# Mutating a nanobody against the ribonuclease P protein

The target is the protein component of ribonuclease P from Enterobacterales.

Target sequence: MIMKYRFFFKKKLRLLTFKDFQRVFINKPKTRITFLLKILTIKNTFNFPRLGIIVSKKVSKHAYKRNLIKRLIRESFRLSQYYLLNYDFVIIATLNILKINRLKLIFFLKKMWIKYYF

Starting nanobody, numbered sequentially along the chain: QVQLQESGGGLVQAGGSLRLSCAASGFTSSIYSGGWYRQAPGKEREFVAWINPLGSTDYADSVKGRFTISRDNAKNTVYLQMNSLKPEDTAVYYCARADRRRGSLRQYWGQGTQVTVSS

The two are predicted to dock like this:
Amino acid sequence: MIMKYRFFFKKKLRLLTFKDFQRVFINKPKTRITFLLKILTIKNTFNFPRLGIIVSKKVSKHAYKRNLIKRLIRESFRLSQYYLLNYDFVIIATLNILKINRLKLIFFLKKMWIKYYF
Amino acid sequence: QVQLQESGGGLVQAGGSLRLSCAASGFTSSIYSGGWYRQAPGKEREFVAWINPLGSTDYADSVKGRFTISRDNAKNTVYLQMNSLKPEDTAVYYCARADRRRGSLRQYWGQGTQVTVSS
Repeated sequence: MIMKYRFFFKKKLRLLTFKDFQRVFINKPKTRITFLLKILTIKNTFNFPRLGIIVSKKVSKHAYKRNLIKRLIRESFRLSQYYLLNYDFVIIATLNILKINRLKLIFFLKKMWIKYYF
Repeated sequence: QVQLQESGGGLVQAGGSLRLSCAASGFTSSIYSGGWYRQAPGKEREFVAWINPLGSTDYADSVKGRFTISRDNAKNTVYLQMNSLKPEDTAVYYCARADRRRGSLRQYWGQGTQVTVSS
């Protein structure tokens, strides 16, 4: 049987406002710090995971590099969305994230999300 | 709903092997995770092994290298191959399964099967 999933990154899956991020920061999130990313998680009350991404100018002053990082994180989340626990995820890039190439970052993100699969 | 049927438990001498099976029936999902927990007398239920929807596996440190989890999706069955069994592996083994329906995570438990490892 061919499994059919639509992997849209719909607006409902996004942490958009300051209040959305603040809810995660202030409610005692579980925190995992790696060389590339700081990952904050809290259980949510929805039937889907949600994603917020922080890539500061300290990581890179070039917007195109920050946007590439955000795109790679979003893409990996989008492809994982139906396997993930119903958490709100805040993903914060560390200063080290540009020290690896694109393919290694994609592989890291894939392995990272698997840890939050049901 | 989903029902889980465990089999393969029993009495075995230390150093021996057993293979546990957990067959799922009912309205099953093709995207699921499953695994095994165990509970020894006087102890809390503890994690043994897990296989996620993509086939990635995880094990308790106490069983790594001795136990192997696998599955056969055509049979809706998850297996636990237990080798080099020790008396401390004696416990009731429970299979567990998780899937997602309409966004909600659902979890199911088997009734448990006794594994006894004699010295």

All structures and binding effects described here come from a structure prediction model, and none is a laboratory measurement.

## 1. I31Y

What happens when I31Y puts an aromatic ring into the binder's CDR1?

Prediction: The mutation is computed to be unfavorable. I31 rests against target M3 and Y83, whereas the mutant cannot be placed reliably on the target. Tyrosine may be too bulky here. The starting sequence remains the working design.

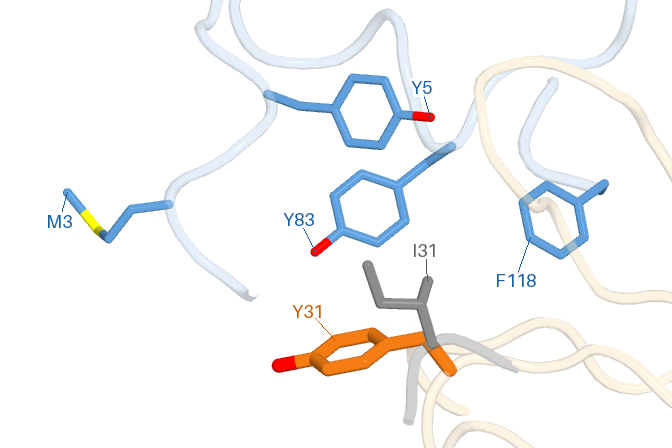
I31Y near target M3, Y5, Y83 and F118, with the old side chain gray, the new one orange and target residues blue. Dashes in these pictures mark polar contacts in a single prediction; some don't hold up in repeat predictions, and the text doesn't count them.

## 2. L54K/S56G

How does CDR2 respond to L54K/S56G?

Prediction: The pair is computed to be unfavorable and is dropped. Binder L54 lies against target Y117, and S56 grazes target I114. The mutant has no dependable binding mode. A charge may suit this hydrophobic patch poorly, although glycine could also loosen the loop.

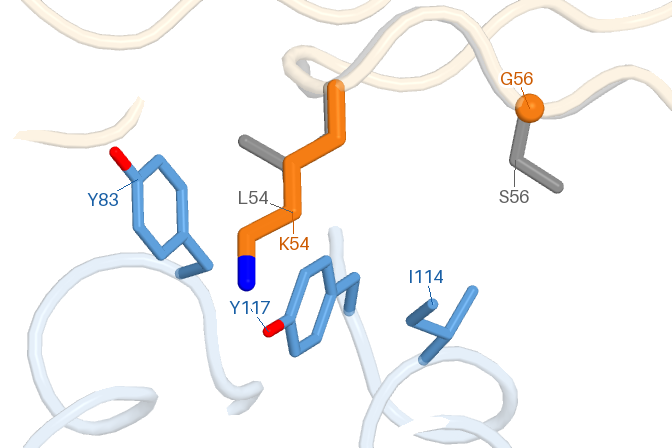
L54K/S56G overlaid on the earlier pose, with target Y83, I114 and Y117.

## 3. R100Y/L105V

What does R100Y/L105V do in CDR3?

Prediction: An unfavorable effect is computed, so the working design stands. Binder R100 hydrogen-bonds to target N86 and the backbone of Y82 and L84, and leans on F118. Binder L105 meets target L85 and F118. The mutant's placement is uncertain; tyrosine probably cannot reproduce arginine's bonds, and valine has less reach than leucine.

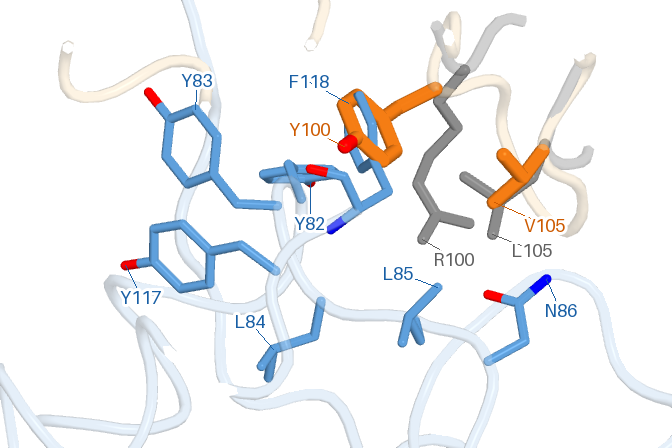
R100Y/L105V on the earlier pose, with target Y82 through N86, Y117 and F118.

## 4. D99T

How does removing a CDR3 charge with D99T affect the design?

Prediction: It is computed to be unfavorable, and D99 stays. The aspartate only brushes target F118, yet the mutant has no convincing pose. That faint contact does not explain the result.

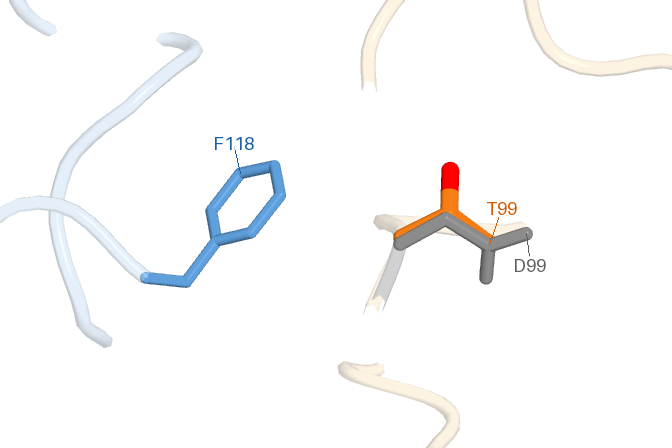
D99T beside target F118.

## 5. L105Y

What follows from L105Y alone?

Prediction: This substitution is computed to be unfavorable and is set aside. Leucine's fit against target L85 and F118 gives way to an uncertain complex, suggesting that the spot accepts an aliphatic group more readily than a large ring with a polar tip.

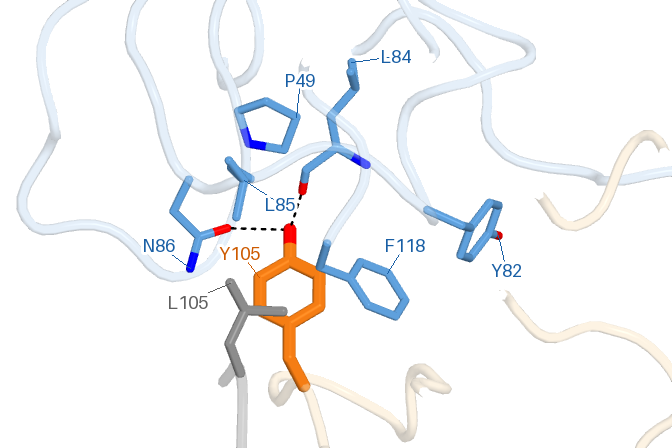
L105Y among target P49, Y82, L84, L85, N86 and F118.

## 6. I31T/G103N

How do the polar replacements I31T/G103N fare?

Prediction: Together they are computed to be unfavorable, and neither is kept. Binder I31 contacts target M3 and Y83, while G103 skims target N47 and N86. No trustworthy pose emerges afterward. Reduced hydrophobic surface or a less flexible CDR3 could be responsible.

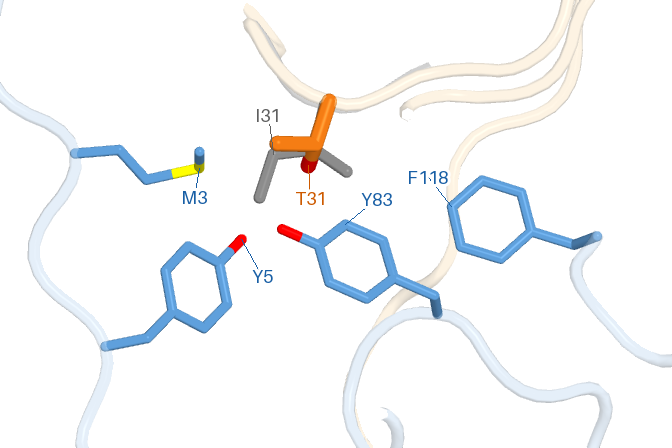
I31T on the earlier pose, with target M3, Y5, Y83 and F118.

## 7. D99V/L105W

What is the effect of D99V/L105W?

Prediction: The mutant is computed to be unfavorable and is discarded. Binder D99 and L105 both border target F118, the leucine more closely, but their replacements cannot be located with confidence. Tryptophan may crowd the site, though losing D99 is already costly in mutant 4.

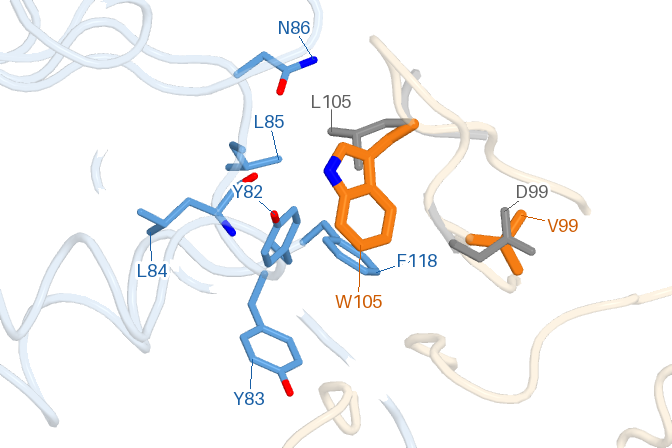
D99V/L105W on the earlier pose, with target Y82 through N86 and F118.

## 8. R100E

What does reversing a charge with R100E do?

Prediction: The reversal is computed to be unfavorable, so R100 remains. Arginine's bonds to target Y82, L84 and N86 give way to an unresolved interface. Backbone carbonyls need hydrogen-bond donors, and glutamate's side chain offers none, which is a likely cause.

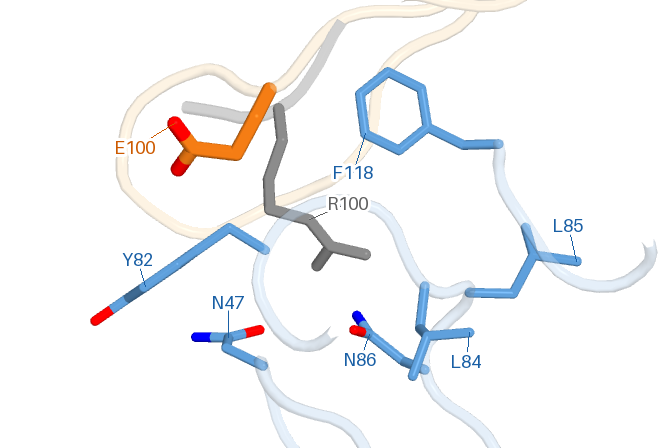
R100E on the earlier pose, with target N47, Y82, L84, L85, N86 and F118.

## 9. S56G/R100D

How does S56G/R100D compare with the working design?

Prediction: It is computed to be unfavorable and is not adopted. Binder S56 has only glancing contact with target I114, whereas R100 bonds to the target's Y82–N86 stretch. The mutant lacks a reliable pose. Aspartate plausibly shares glutamate's drawback, but S56G may contribute.

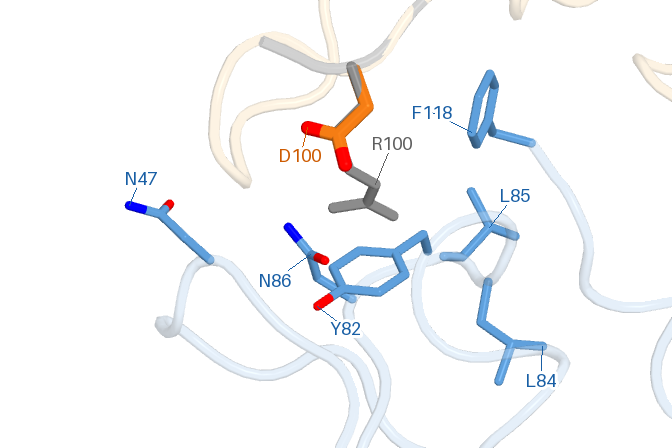
R100D on the earlier pose, with target N47, Y82, L84, L85, N86 and F118.

## 10. S33T/L105M

What comes of the conservative pair S33T/L105M?

Prediction: The computed effect is unfavorable, leaving the working design unchanged. Binder S33 sits against target F118 and hydrogen-bonds to its backbone, and binder L105 contacts F118 too. With the mutant's position in doubt, a poorer fit around that phenylalanine is only a guess.

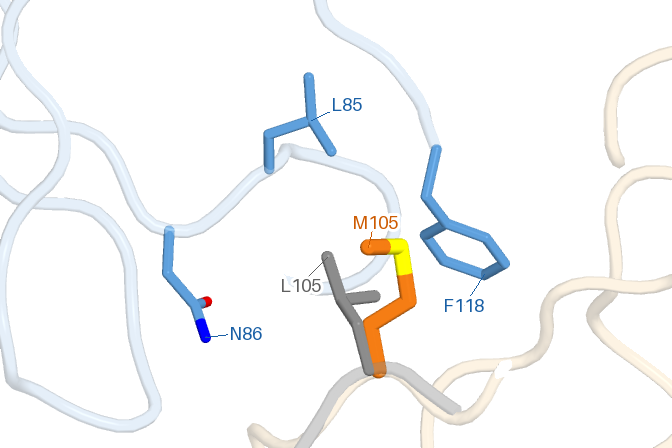
L105M on the earlier pose, with target L85, N86 and F118.

## 11. I31N/S104H

Where does I31N/S104H take the design?

Prediction: The combination is computed to be unfavorable and is left behind. Binder I31 meets target M3 and Y83, and S104 just reaches target N47; the mutant settles into no clear arrangement. Every replacement of I31 so far accompanies a setback, consistent with a preference for isoleucine, though only I31Y is tested alone.

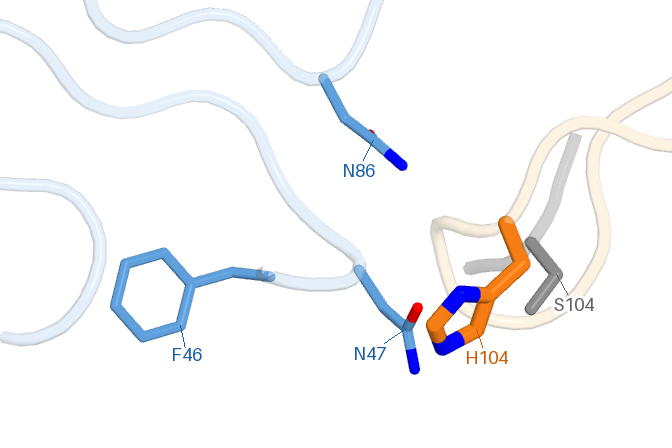
S104H on the earlier pose, with target F46, N47 and N86.

## 12. A98L

What happens when A98L enlarges a side chain early in CDR3?

Prediction: Leucine is computed to be unfavorable and is not retained. Alanine makes marginal contact with target F118, and the added hydrophobic bulk yields no credible complex. The contacts leave the cause open.

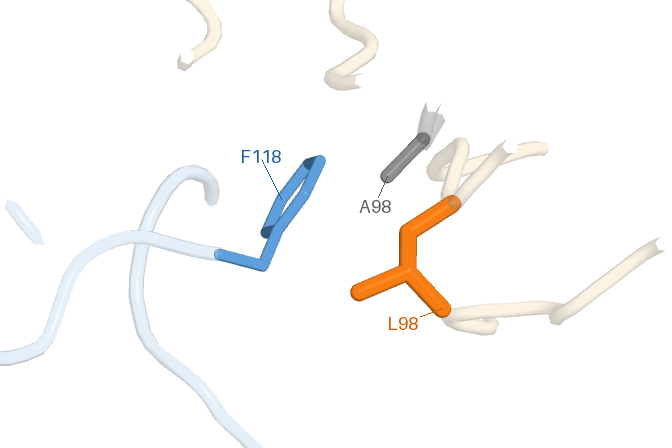
A98L beside target F118.

## 13. A98R

What about A98R at the same position?

Prediction: Arginine is computed to be favorable, and this mutant becomes the working design. Where alanine scarcely reaches target F118, R98 lies against it. Its long, flexible side chain may approach the ring in a way that branched leucine cannot.

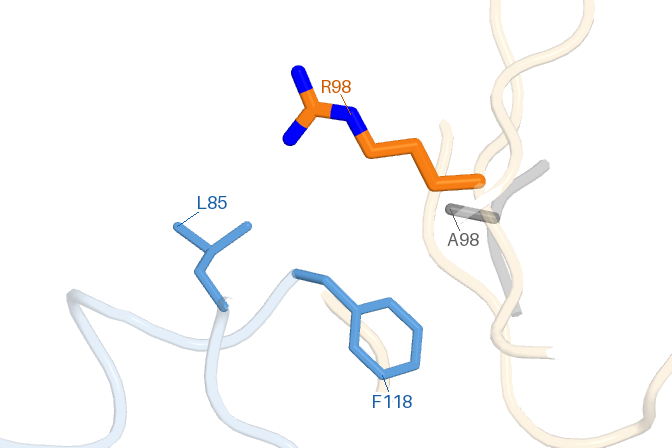
A98R with target L85 and F118.

## 14. P53V/L54V

What do adjacent valines, P53V/L54V, do in CDR2?

Prediction: The pair is computed to be strongly favorable, and both join A98R in the working design. V53 keeps proline's contacts with target Y83 and F118, adds Y117, and forms a backbone-to-backbone hydrogen bond with F118. Binder position 54 moves from target Y83 and Y117 to I114 and Y117.

Proline lacks a backbone NH, so replacing it may permit the new bond while valine preserves a nonpolar surface against the rings. Neither mutation is tested alone, so the gain belongs to the pair.

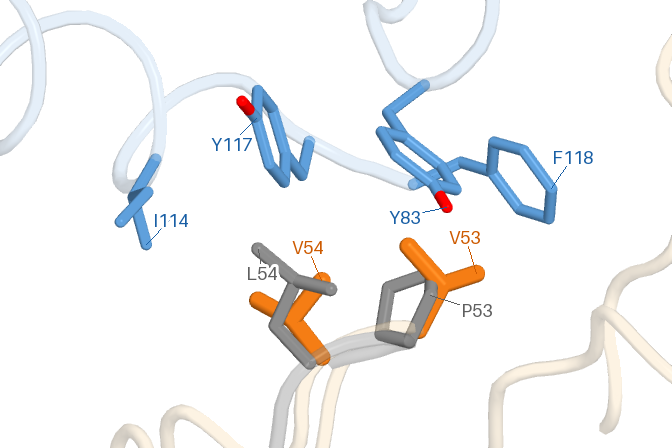
P53V/L54V with target Y83, I114, Y117 and F118.

## 15. G34D/R98L

How does this working design respond to G34D/R98L?

Prediction: A strongly unfavorable effect is computed, and both mutations are dropped. L98 retains only a trace of arginine's contact with target F118. Binder position 34 has no persistent target contact before or after. Elsewhere, binder N52 loses its bond to the target I114 backbone and its contact with Y117. The result echoes A98L, but aspartate could also disturb the neighboring loops.

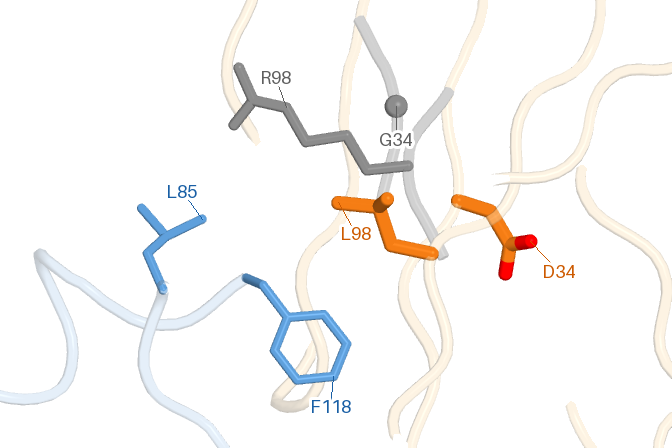
G34D/R98L with target L85 and F118.

## 16. N52L

What results when N52L exchanges a CDR2 amide for a hydrocarbon?

Prediction: The exchange is computed to be strongly unfavorable, so N52 stays. Asparagine hydrogen-bonds to the backbone of target I114 and nestles against Y117, while leucine merely grazes Y117 and F118. Their sizes are similar, which points to the polar amide as the important feature.

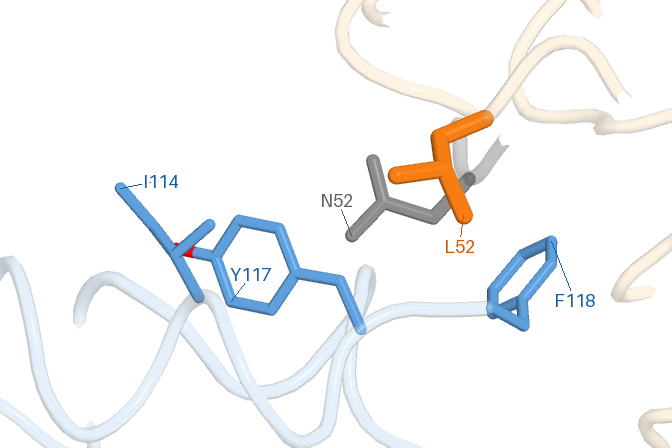
N52L with target I114, Y117 and F118.

## 17. S33A/V53I

How does S33A/V53I fare?

Prediction: It is computed to be unfavorable and is not carried forward. A33 still meets target F118, and I53 keeps valine's contacts with target Y83, Y117 and F118, including the backbone bond. These unchanged contacts offer no explanation.

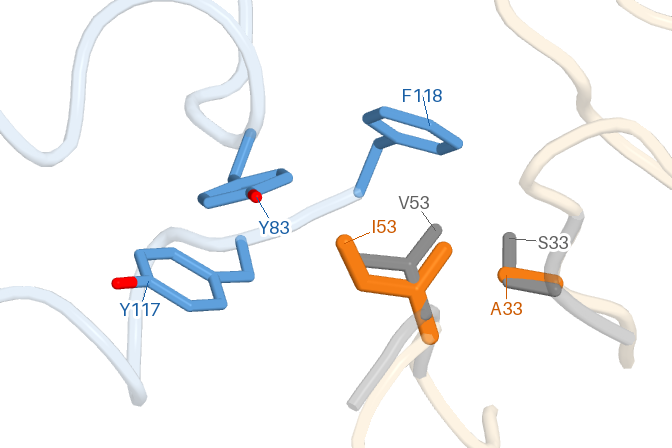
S33A/V53I with target Y83, Y117 and F118.

## 18. R100F

What does R100F do beside the target's aromatic residues?

Prediction: Phenylalanine is computed to be strongly unfavorable, and the working design keeps R100. Here arginine bonds to target N86 and the backbone of N47 and L84, besides touching F118. F100 instead meets target Y83, Y117 and F118, the binder shifts, and its N52 loses contact with target Y117. Aromatic contacts apparently cannot make up for the polar anchor.

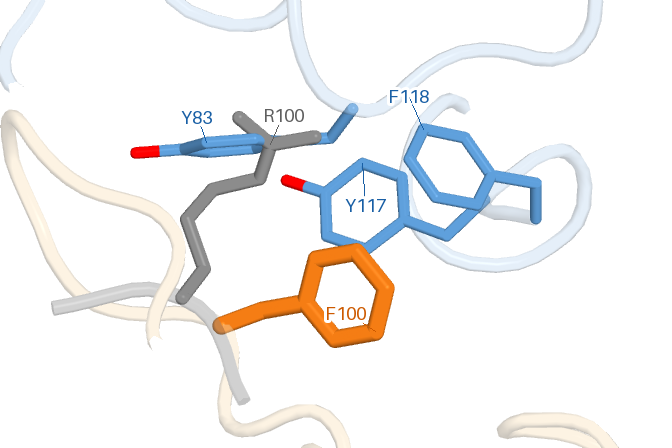
R100F with target Y83, Y117 and F118, the old binder overlaid on the new pose.

## 19. G34N/L105I

What is the effect of G34N/L105I?

Prediction: The pair is computed to be favorable and enters the working design. L105 at this stage contacts only target F118, whereas I105 reaches L85 as well. Binder N34, like glycine, has no lasting target contact. The backbone of binder G103 gains a bond to target N86, while binder R98 loses its packing against target F118 and R100 its bond to target N47. Isoleucine's branching may seat CDR3 better, but an indirect contribution from N34 is also possible.

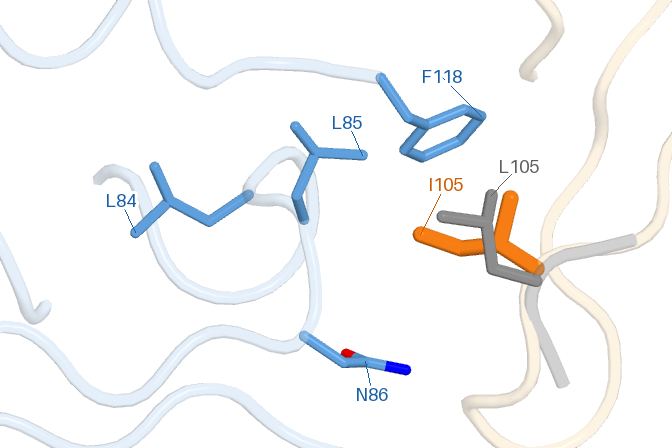
L105I with target L84, L85, N86 and F118.

## What this target wants from a binder

The best design carries G34N/P53V/L54V/A98R/L105I. It is computed to be far more favorable than the start, with a confidently predicted interface.

Final sequence: QVQLQESGGGLVQAGGSLRLSCAASGFTSSIYSNGWYRQAPGKEREFVAWINVVGSTDYADSVKGRFTISRDNAKNTVYLQMNSLKPEDTAVYYCARRDRRRGSIRQYWGQGTQVTVSS

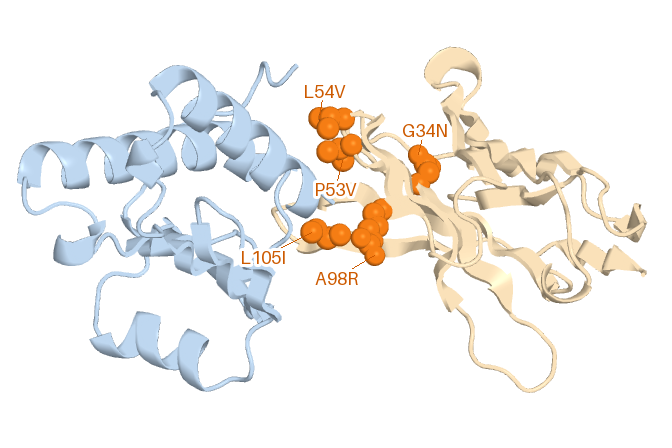
The final complex, with the target pale blue, the binder pale orange and side chains that differ from the start as orange spheres.

The predictions favor aliphatic side chains around the target's hydrophobic patch. Binder I31 covers target Y83, V53 meets target Y83, Y117 and F118, V54 meets target Y83, I114 and Y117, and I105 meets target L85 and F118.

They also favor polar groups that bond to the target's backbone: serine at binder position 33 for F118, asparagine at 52 for I114, and arginine at 100 for Y82 and L84, with a further bond to N86. The binder's own backbone contributes at V53, R102 and G103, which bond to target F118, N47 and N86, respectively. Arginine is preferred at 98, although its packing against target F118 does not persist in the final design.

The predictions argue against aromatic rings at binder positions 31, 100 and 105, acids at 100, leucine at 52 or 98, and replacing D99. Polar replacements at 31 and lysine at 54 are also suspect, though they appear only in paired mutations. Overall, the modelled interface favors a close hydrophobic fit that preserves the hydrogen bonds of binder N52 and R100.